Engineer: The target is a DUF2922 domain-containing protein from Bacilli, possibly a single domain of it.

Target sequence: MTSVLEMKFEAANGKILTLSLNDPKPNLTSTDVSNAMQMIINQDVFHLDGAPLAGVKQARLIDKTITDIL

Starting nanobody, numbered sequentially along the chain: QVQLQESGGGLVQAGGSLRLSCAASGRTDSVYFMGWFRQAPGKEREFVATIRWSNGNTYYTDSVKGRFTISRDNAKNTVYLQMNSLKPDDTAVYYCAAIRLLTLFTPPDEKRYYWGQGTQVTVSS

Predicted structure:
């Protein structure tokens, strides 16, 4: 069983950056994720074609369960 | 809820300079970036430059770095684009843009981008 937090940001030029975090901590709330994404925007460490991140586009938690059937 | 008034476009010879202005009014307290986009005939609108309102940091697309300078006047909620060493390829309609920060608490129907009417810049060879 694996989990991925997928975070999509919109840059100031309209382009989309997707960041994924494997095995995020349990019990994340939408407020927790929004605050983390805003912190990433404020750190100004990601640029797309010269444009900074400017906002939150989407976030989702993806759970995958793999069952071996032999 | 944000109104943008642009000025300063015109016709100029290659190598020349122009200065664009854009004043914002209305609900400006939520503006996160202000900047400039441009659209040449038959092309998509492209990012040119922006300034982060909280700290004044500036950002440029590669083709204008070293030639264009974005600046602001906080007291007037105004941004400027100084365009030097203009090339015919810079010919376009230049749009001022205000970019709002969207959060989880922003209503889903609120716009992220507000646009001015556009001002024509024509660079002759």
């Amino acid at each position: 069983m694996t989990s991925v937090l997928e975070m999509k940001f919109e840059a100031a030029n309209g382009k989309i950056l997707t960041l994924s975090l494997n095995d995020p901590k349990p019990n994340l709330t939408s407020t927790d994720v929004s605050n983390a994404m805003q912190m990433i925007i404020n750190q100004d460490v990601f640029h797309l074609d010269g444009a900074p991140l400017a906002g939150v586009k989407q976030a989702r938690l993806i759970d995958k369960t793999i069952t071996d059937i032999l | 809820q944000v109104q943008l008034q642009e000025s300063g476009g015109g016709l100029v010879q290659a190598g020349g300079s122009l200065r664009l202005s854009c004043a914002a009014s209305g609900r400006t307290d939520s503006v996160y970036f202000m900047g400039w986009f441009r659209q040449a005939p038959g092309k998509e609108r492209e990012f040119v430059a922006t300034i982060r309102w909280s700290n004044g940091n500036t950002y440029y697309t590669d083709s204008v770095k070293g030639r264009f300078t974005i600046s602001r006047d906080n007291a007037k909620n105004t941004v400027y684009l100084q365009m030097n060493s203009l090339k015919p390829d810079d010919t376009a309609v230049y749009y001022c843009a205000a970019i709002r920060l969207l959060t989880l608490f922003t209503p889903p129907d609120e716009k992220r981008y507000y646009w001015g009417q556009g001002t024509q810049v024509t660079v002759s060879s």

Analyst: All structures and binding effects here are inferred by computation, not measured.

Engineer: Could you help me understand how Y32F/L104F affects recognition of the target?

Analyst: Predicted recognition improves, making this the working design. In CDR1, F32 gives up tyrosine's hydrogen bond to the target's N42 but still rests against I41 and A54. In CDR3, the larger F104 reaches the target's S30 as well as S34. Added nonpolar contact may help, though neither substitution can be credited alone.

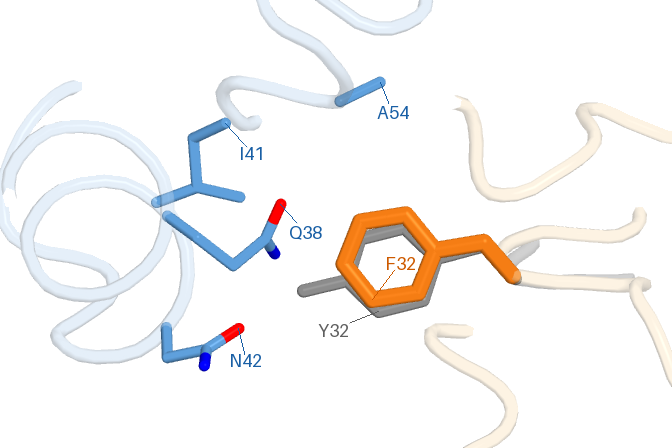
Y32F beside the target's Q38, I41, N42 and A54, with the old side chain gray, the new one orange and target residues blue. Throughout, dashed lines are the polar contacts of just the one model drawn; the text goes by what most predictions agree on, which may be fewer bonds.

Engineer: Sort F33L/W53M/R112F into a bin: stronger binder, weaker binder or no change.

Analyst: Stronger, by prediction, so all three carry forward. L33 in CDR1 keeps the target's P52 but lets go of A54, and position 53 in CDR2 has no lasting contact either way. In CDR3, F112 trades a salt bridge to the target's E10 and a hydrogen bond to V56's backbone for packing against E10 and A54. The binder's R52 also shifts from the target's D44 to N42. No single cause stands out.

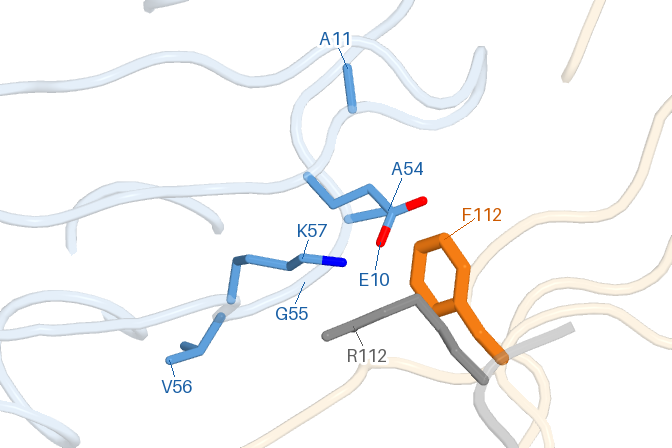
R112F near the target's E10, A54, G55 and V56.

Engineer: What does Y59H/I99W do to binding?

Analyst: Negative, in the model. H59 in CDR2 keeps tyrosine's contacts and adds a hydrogen bond to the target's H47, while W99 in CDR3 touches A54 as well as A12. But the binder repositions, separating its R52 from the target's N42 and its L101 from I41. Tryptophan's bulk may be responsible.

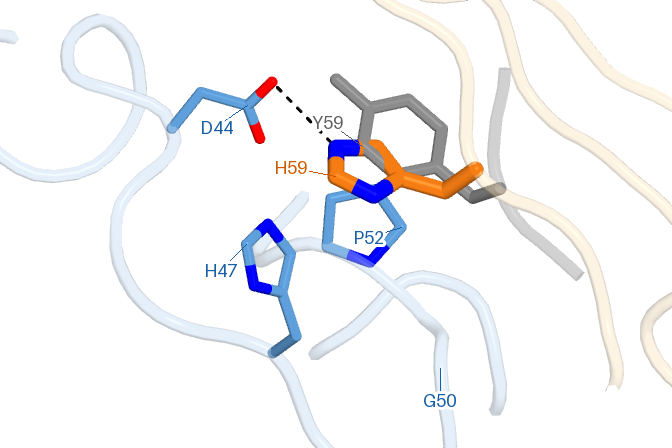
Y59H with the target's D44, H47 and P52.

Engineer: Would F104N/F112V hurt the binder's grip?

Analyst: Yes, it is predicted to weaken greatly, leaving no reliable docking arrangement. F104 only grazes the target's S34 and V56, while F112 lies against E10 and A54. Polar asparagine and short valine may offer too little to replace those rings.

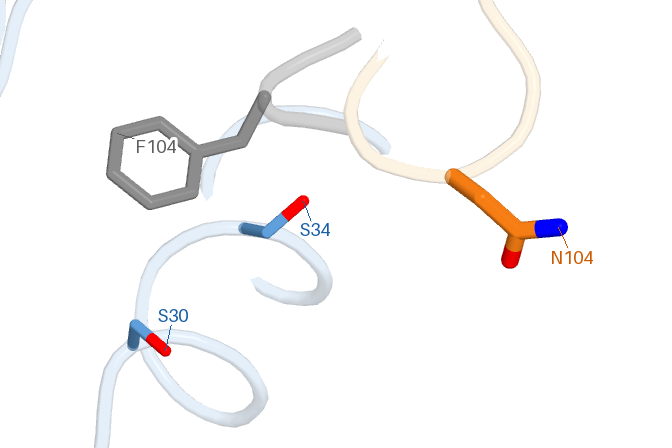
F104N near the target's S30 and S34, with the variant overlaid on the earlier pose.

Engineer: How does L102F/F112Y affect recognition?

Analyst: Modelled recognition suffers. In CDR3, L102 forms backbone-to-backbone hydrogen bonds with the target's strand residues A54 and V56. F102 keeps only the V56 bond and lays its ring across E10, A54, G55 and V56, while Y112 loses steady contact. The two rings may compete for one patch.

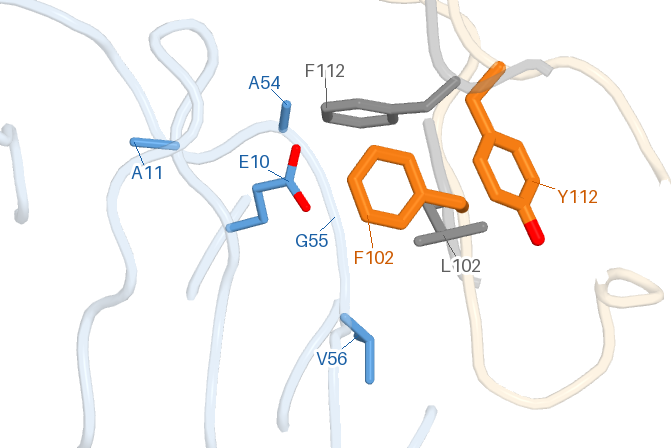
L102F/F112Y around the target's E10, A54, G55 and V56.

Engineer: Which bin for F32L/Y59F: stronger, weaker or unchanged?

Analyst: Much weaker, as computed, and the complex cannot be placed with confidence. Leucine replaces the ring lying against the target's I41 and A54. Phenylalanine lacks the hydroxyl that Y59 can donate to the target's D44, so an anchoring hydrogen bond may be lost.

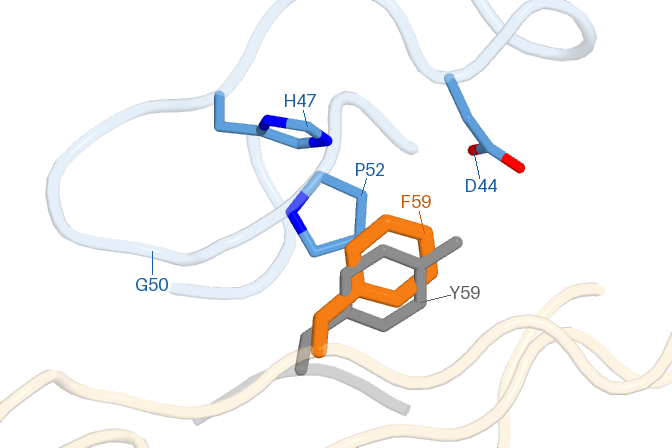
Y59F beside the target's D44, H47 and P52.

Engineer: A verdict on the effect of L101S/F104H?

Analyst: Negative, and strongly so in the prediction. L101 in CDR3 nestles against the target's Q38, I41 and A54, whereas serine just brushes Q38. H104 finds no steady partner, and the binder shifts, breaking R52's hold on the target's N42. Small, polar serine probably leaves that largely nonpolar patch uncovered.

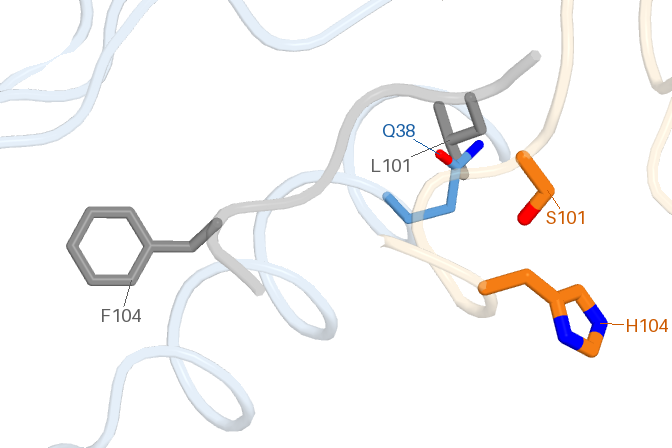
L101S/F104H with the target's Q38, the old binder overlaid on the new pose.

Engineer: Would L102F/F112W loosen the grip?

Analyst: Yes, the expected weakening is large. F102 touches the target's V56 and bonds through backbone to Q38, but both backbone links to the strand disappear. W112 leaves the target's E10 and A54, only skimming V56. Again, bulky rings at both positions appear to disturb the strand pairing.

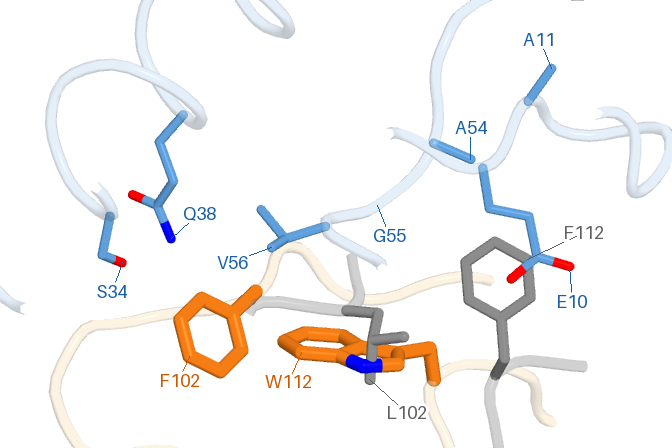
L102F/F112W among the target's E10, Q38, A54 and V56.

Engineer: What happens to recognition with Y59F/Y113H?

Analyst: Predicted recognition suffers badly, with no dependable pose. Position 59 again loses its means of bonding to the target's D44. Y113 in CDR3 hydrogen-bonds to the target's loop backbone at A12 and G14, which the shorter histidine may not reach.

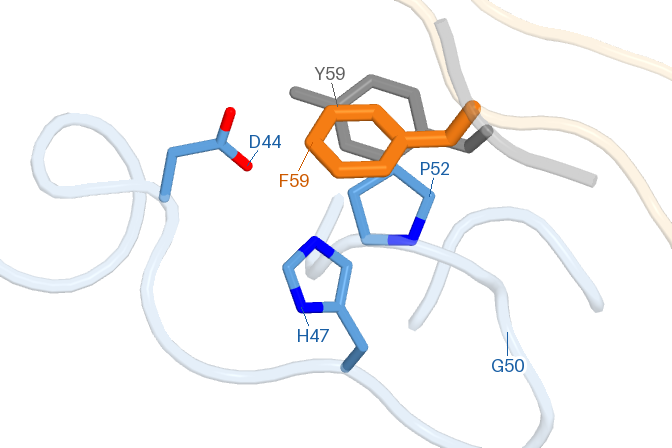
Y59F alongside the target's D44, H47 and P52.

Engineer: Is F32M/R52S stronger, weaker or unchanged?

Analyst: Far weaker in the model, which settles on no clear complex. R52 in CDR2 lies against the target's N42 and hydrogen-bonds to both its side chain and backbone, a span probably beyond serine. Methionine meanwhile substitutes a flexible chain for the flat ring against the target's I41 and A54.

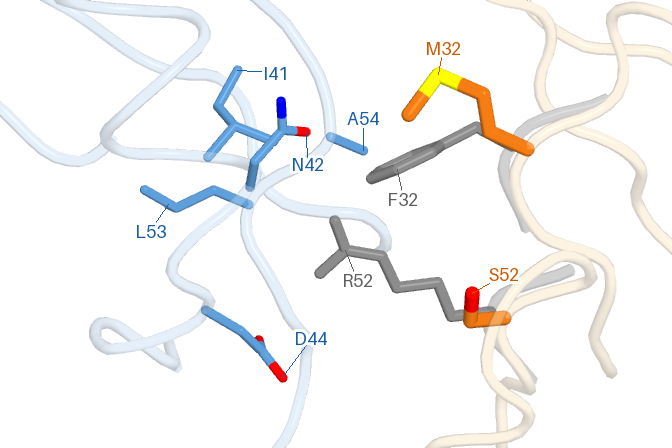
F32M/R52S near the target's I41, N42 and A54, with the variant overlaid on the earlier pose.

Engineer: And the effect of R52K/Y113N?

Analyst: Negative, with a large computed loss and no trustworthy placement. Lysine keeps the charge but lacks arginine's broad array of hydrogen-bond donors for the target's N42. Asparagine is much shorter than the tyrosine reaching the target's A12 and G14. Either could account for it.

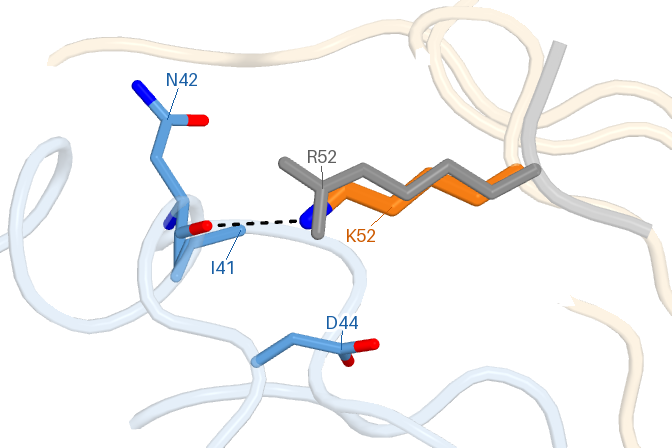
R52K beside the target's I41, N42 and D44.

Engineer: Would F32N/F104L hurt the grip?

Analyst: Yes, predicted binding weakens. N32 exchanges packing on the target's I41 and A54 for a hydrogen bond to A54's backbone. L104 actually touches more of the target, meeting S34, V56, Q58 and A59. Yet the binder's L101 leaves I41 and its R52 moves from N42 to D44, so uncovering I41 may outweigh the gains.

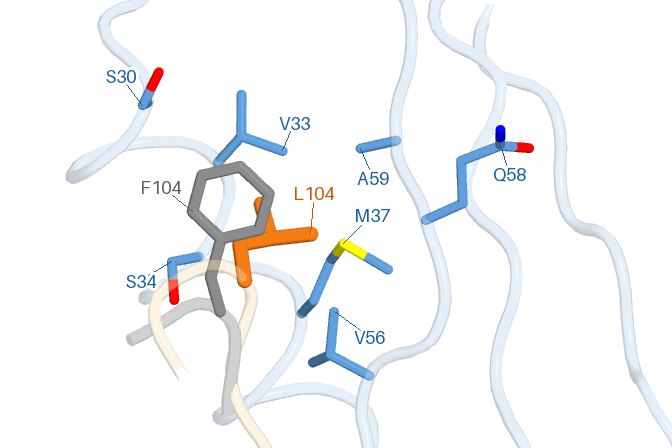
F104L with the target's S34, V56, Q58 and A59.

Engineer: Could you explain the effect of T50E/R52F/Y59S on recognition?

Analyst: Modelled recognition suffers severely, and the docking becomes uncertain. All three sit in CDR2. Glutamate puts a charge where threonine grazes the target's P52, phenylalanine cannot reproduce arginine's bonds to N42, and serine removes the ring covering D44, H47 and P52.

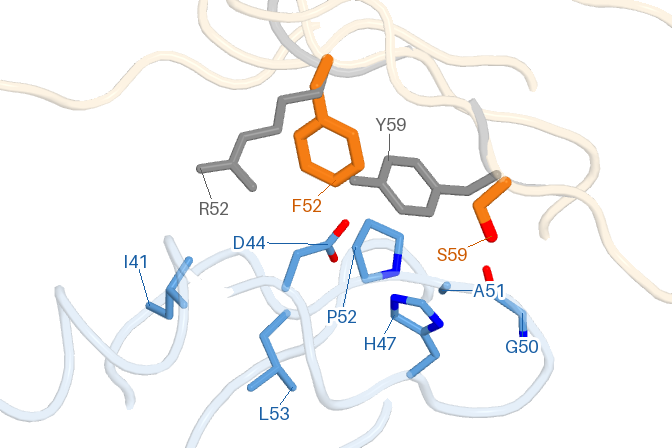
R52F/Y59S near the target's D44, H47 and P52, with the variant overlaid on the earlier pose.

Engineer: Which bin does L33V/R52Q/F104W fall into?

Analyst: Much weaker, by prediction, without a credible pose. Valine shortens the side chain touching the target's P52, glutamine has less reach toward N42 than arginine, and tryptophan adds bulk near S34. Every replacement of the binder's R52 has ended this way, though always alongside other substitutions.

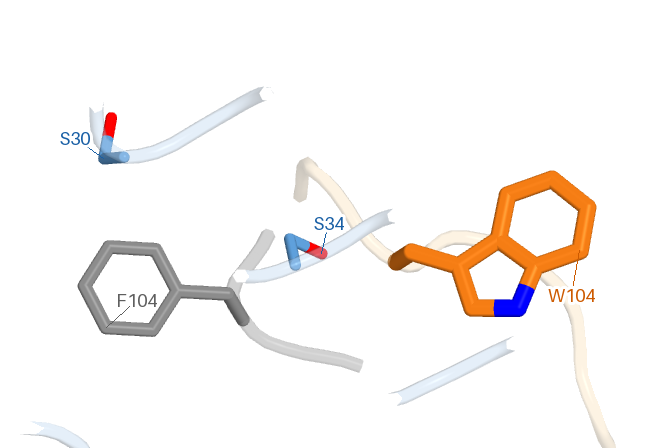
F104W near the target's S30 and S34, with the variant overlaid on the earlier pose.

Engineer: How does L102V/F112K affect binding?

Analyst: Positive, as computed, and it becomes the working design. V102 preserves both backbone bonds to the target's A54 and V56, and valine generally suits strand geometry. K112 replaces ring packing with a salt bridge to the target's E10. Arginine made that bridge too, so charge alone is unlikely to explain the gain. The binder's I99 loses contact with the target's A12, and Y113 with G14.

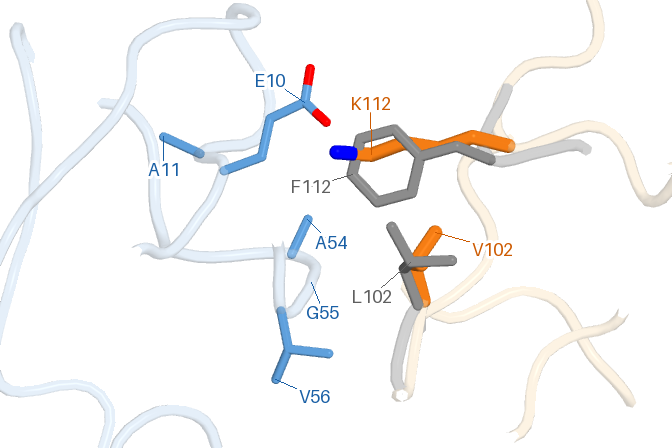
L102V/F112K with the target's E10, A54 and V56.

Engineer: Would F32Y/F105N hurt the grip?

Analyst: No, it is expected to improve, so both are kept. The restored Y32 touches the target's A54 but no longer I41. In CDR3, F105 only brushes the target's S34, and N105 has no stable contact. These contacts don't explain the improvement.

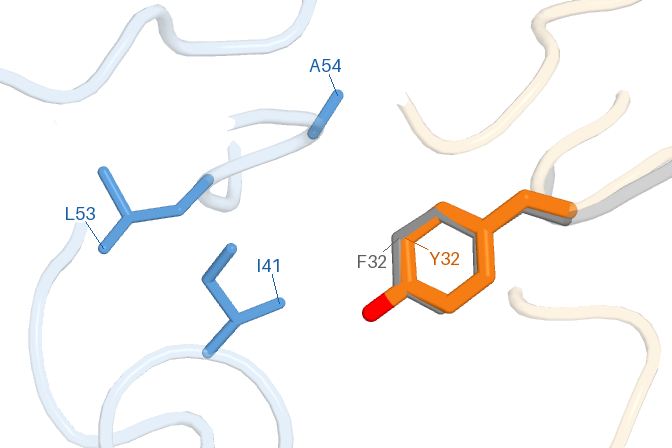
F32Y beside the target's I41, L53 and A54.

Engineer: Which design is best overall?

Analyst: That last variant, with F33L/W53M/L102V/L104F/F105N/R112K relative to the start. Its predicted binding is far better, and its modelled interface is confident.

Final sequence: QVQLQESGGGLVQAGGSLRLSCAASGRTDSVYLMGWFRQAPGKEREFVATIRMSNGNTYYTDSVKGRFTISRDNAKNTVYLQMNSLKPDDTAVYYCAAIRLVTFNTPPDEKKYYWGQGTQVTVSS

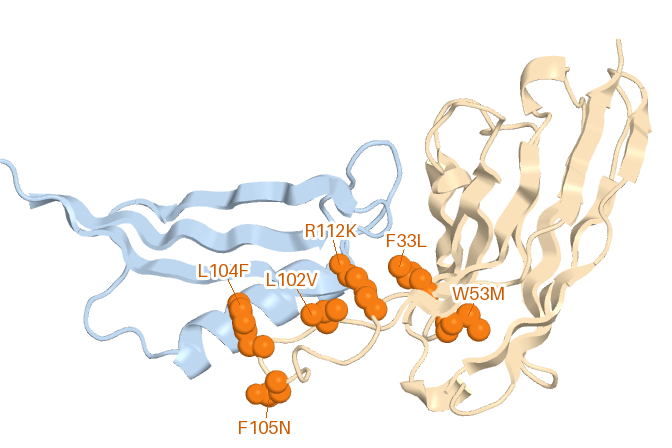
The final complex, with the target pale blue, the binder pale orange and side chains differing from the start as orange spheres.

Engineer: So what does this target want from a binder?

Analyst: The predictions favor a CDR3 that pairs its backbone with the target's A54 and V56, using a compact residue such as V102. Around it, L101 covers the target's I41 and A54, F104 meets S34, M37, V56 and Q58, and K112 complements E10. I99 and Y113 hold the target's A12, by packing and a hydrogen bond respectively.

Elsewhere they favor arginine at 52 for the target's N42, tyrosine at 59 for D44, H47 and P52, and an aromatic ring at 32 against A54. The binder's L33 rests on the target's P52, and framework F47 covers N13, G50 and A51.

They disfavor large rings at both 102 and 112, polar residues at 101 and 104, and replacing R52, Y59 or Y113. Since substitutions always come in groups, each preference is an inference, and extra contacts alone do not ensure better predicted binding.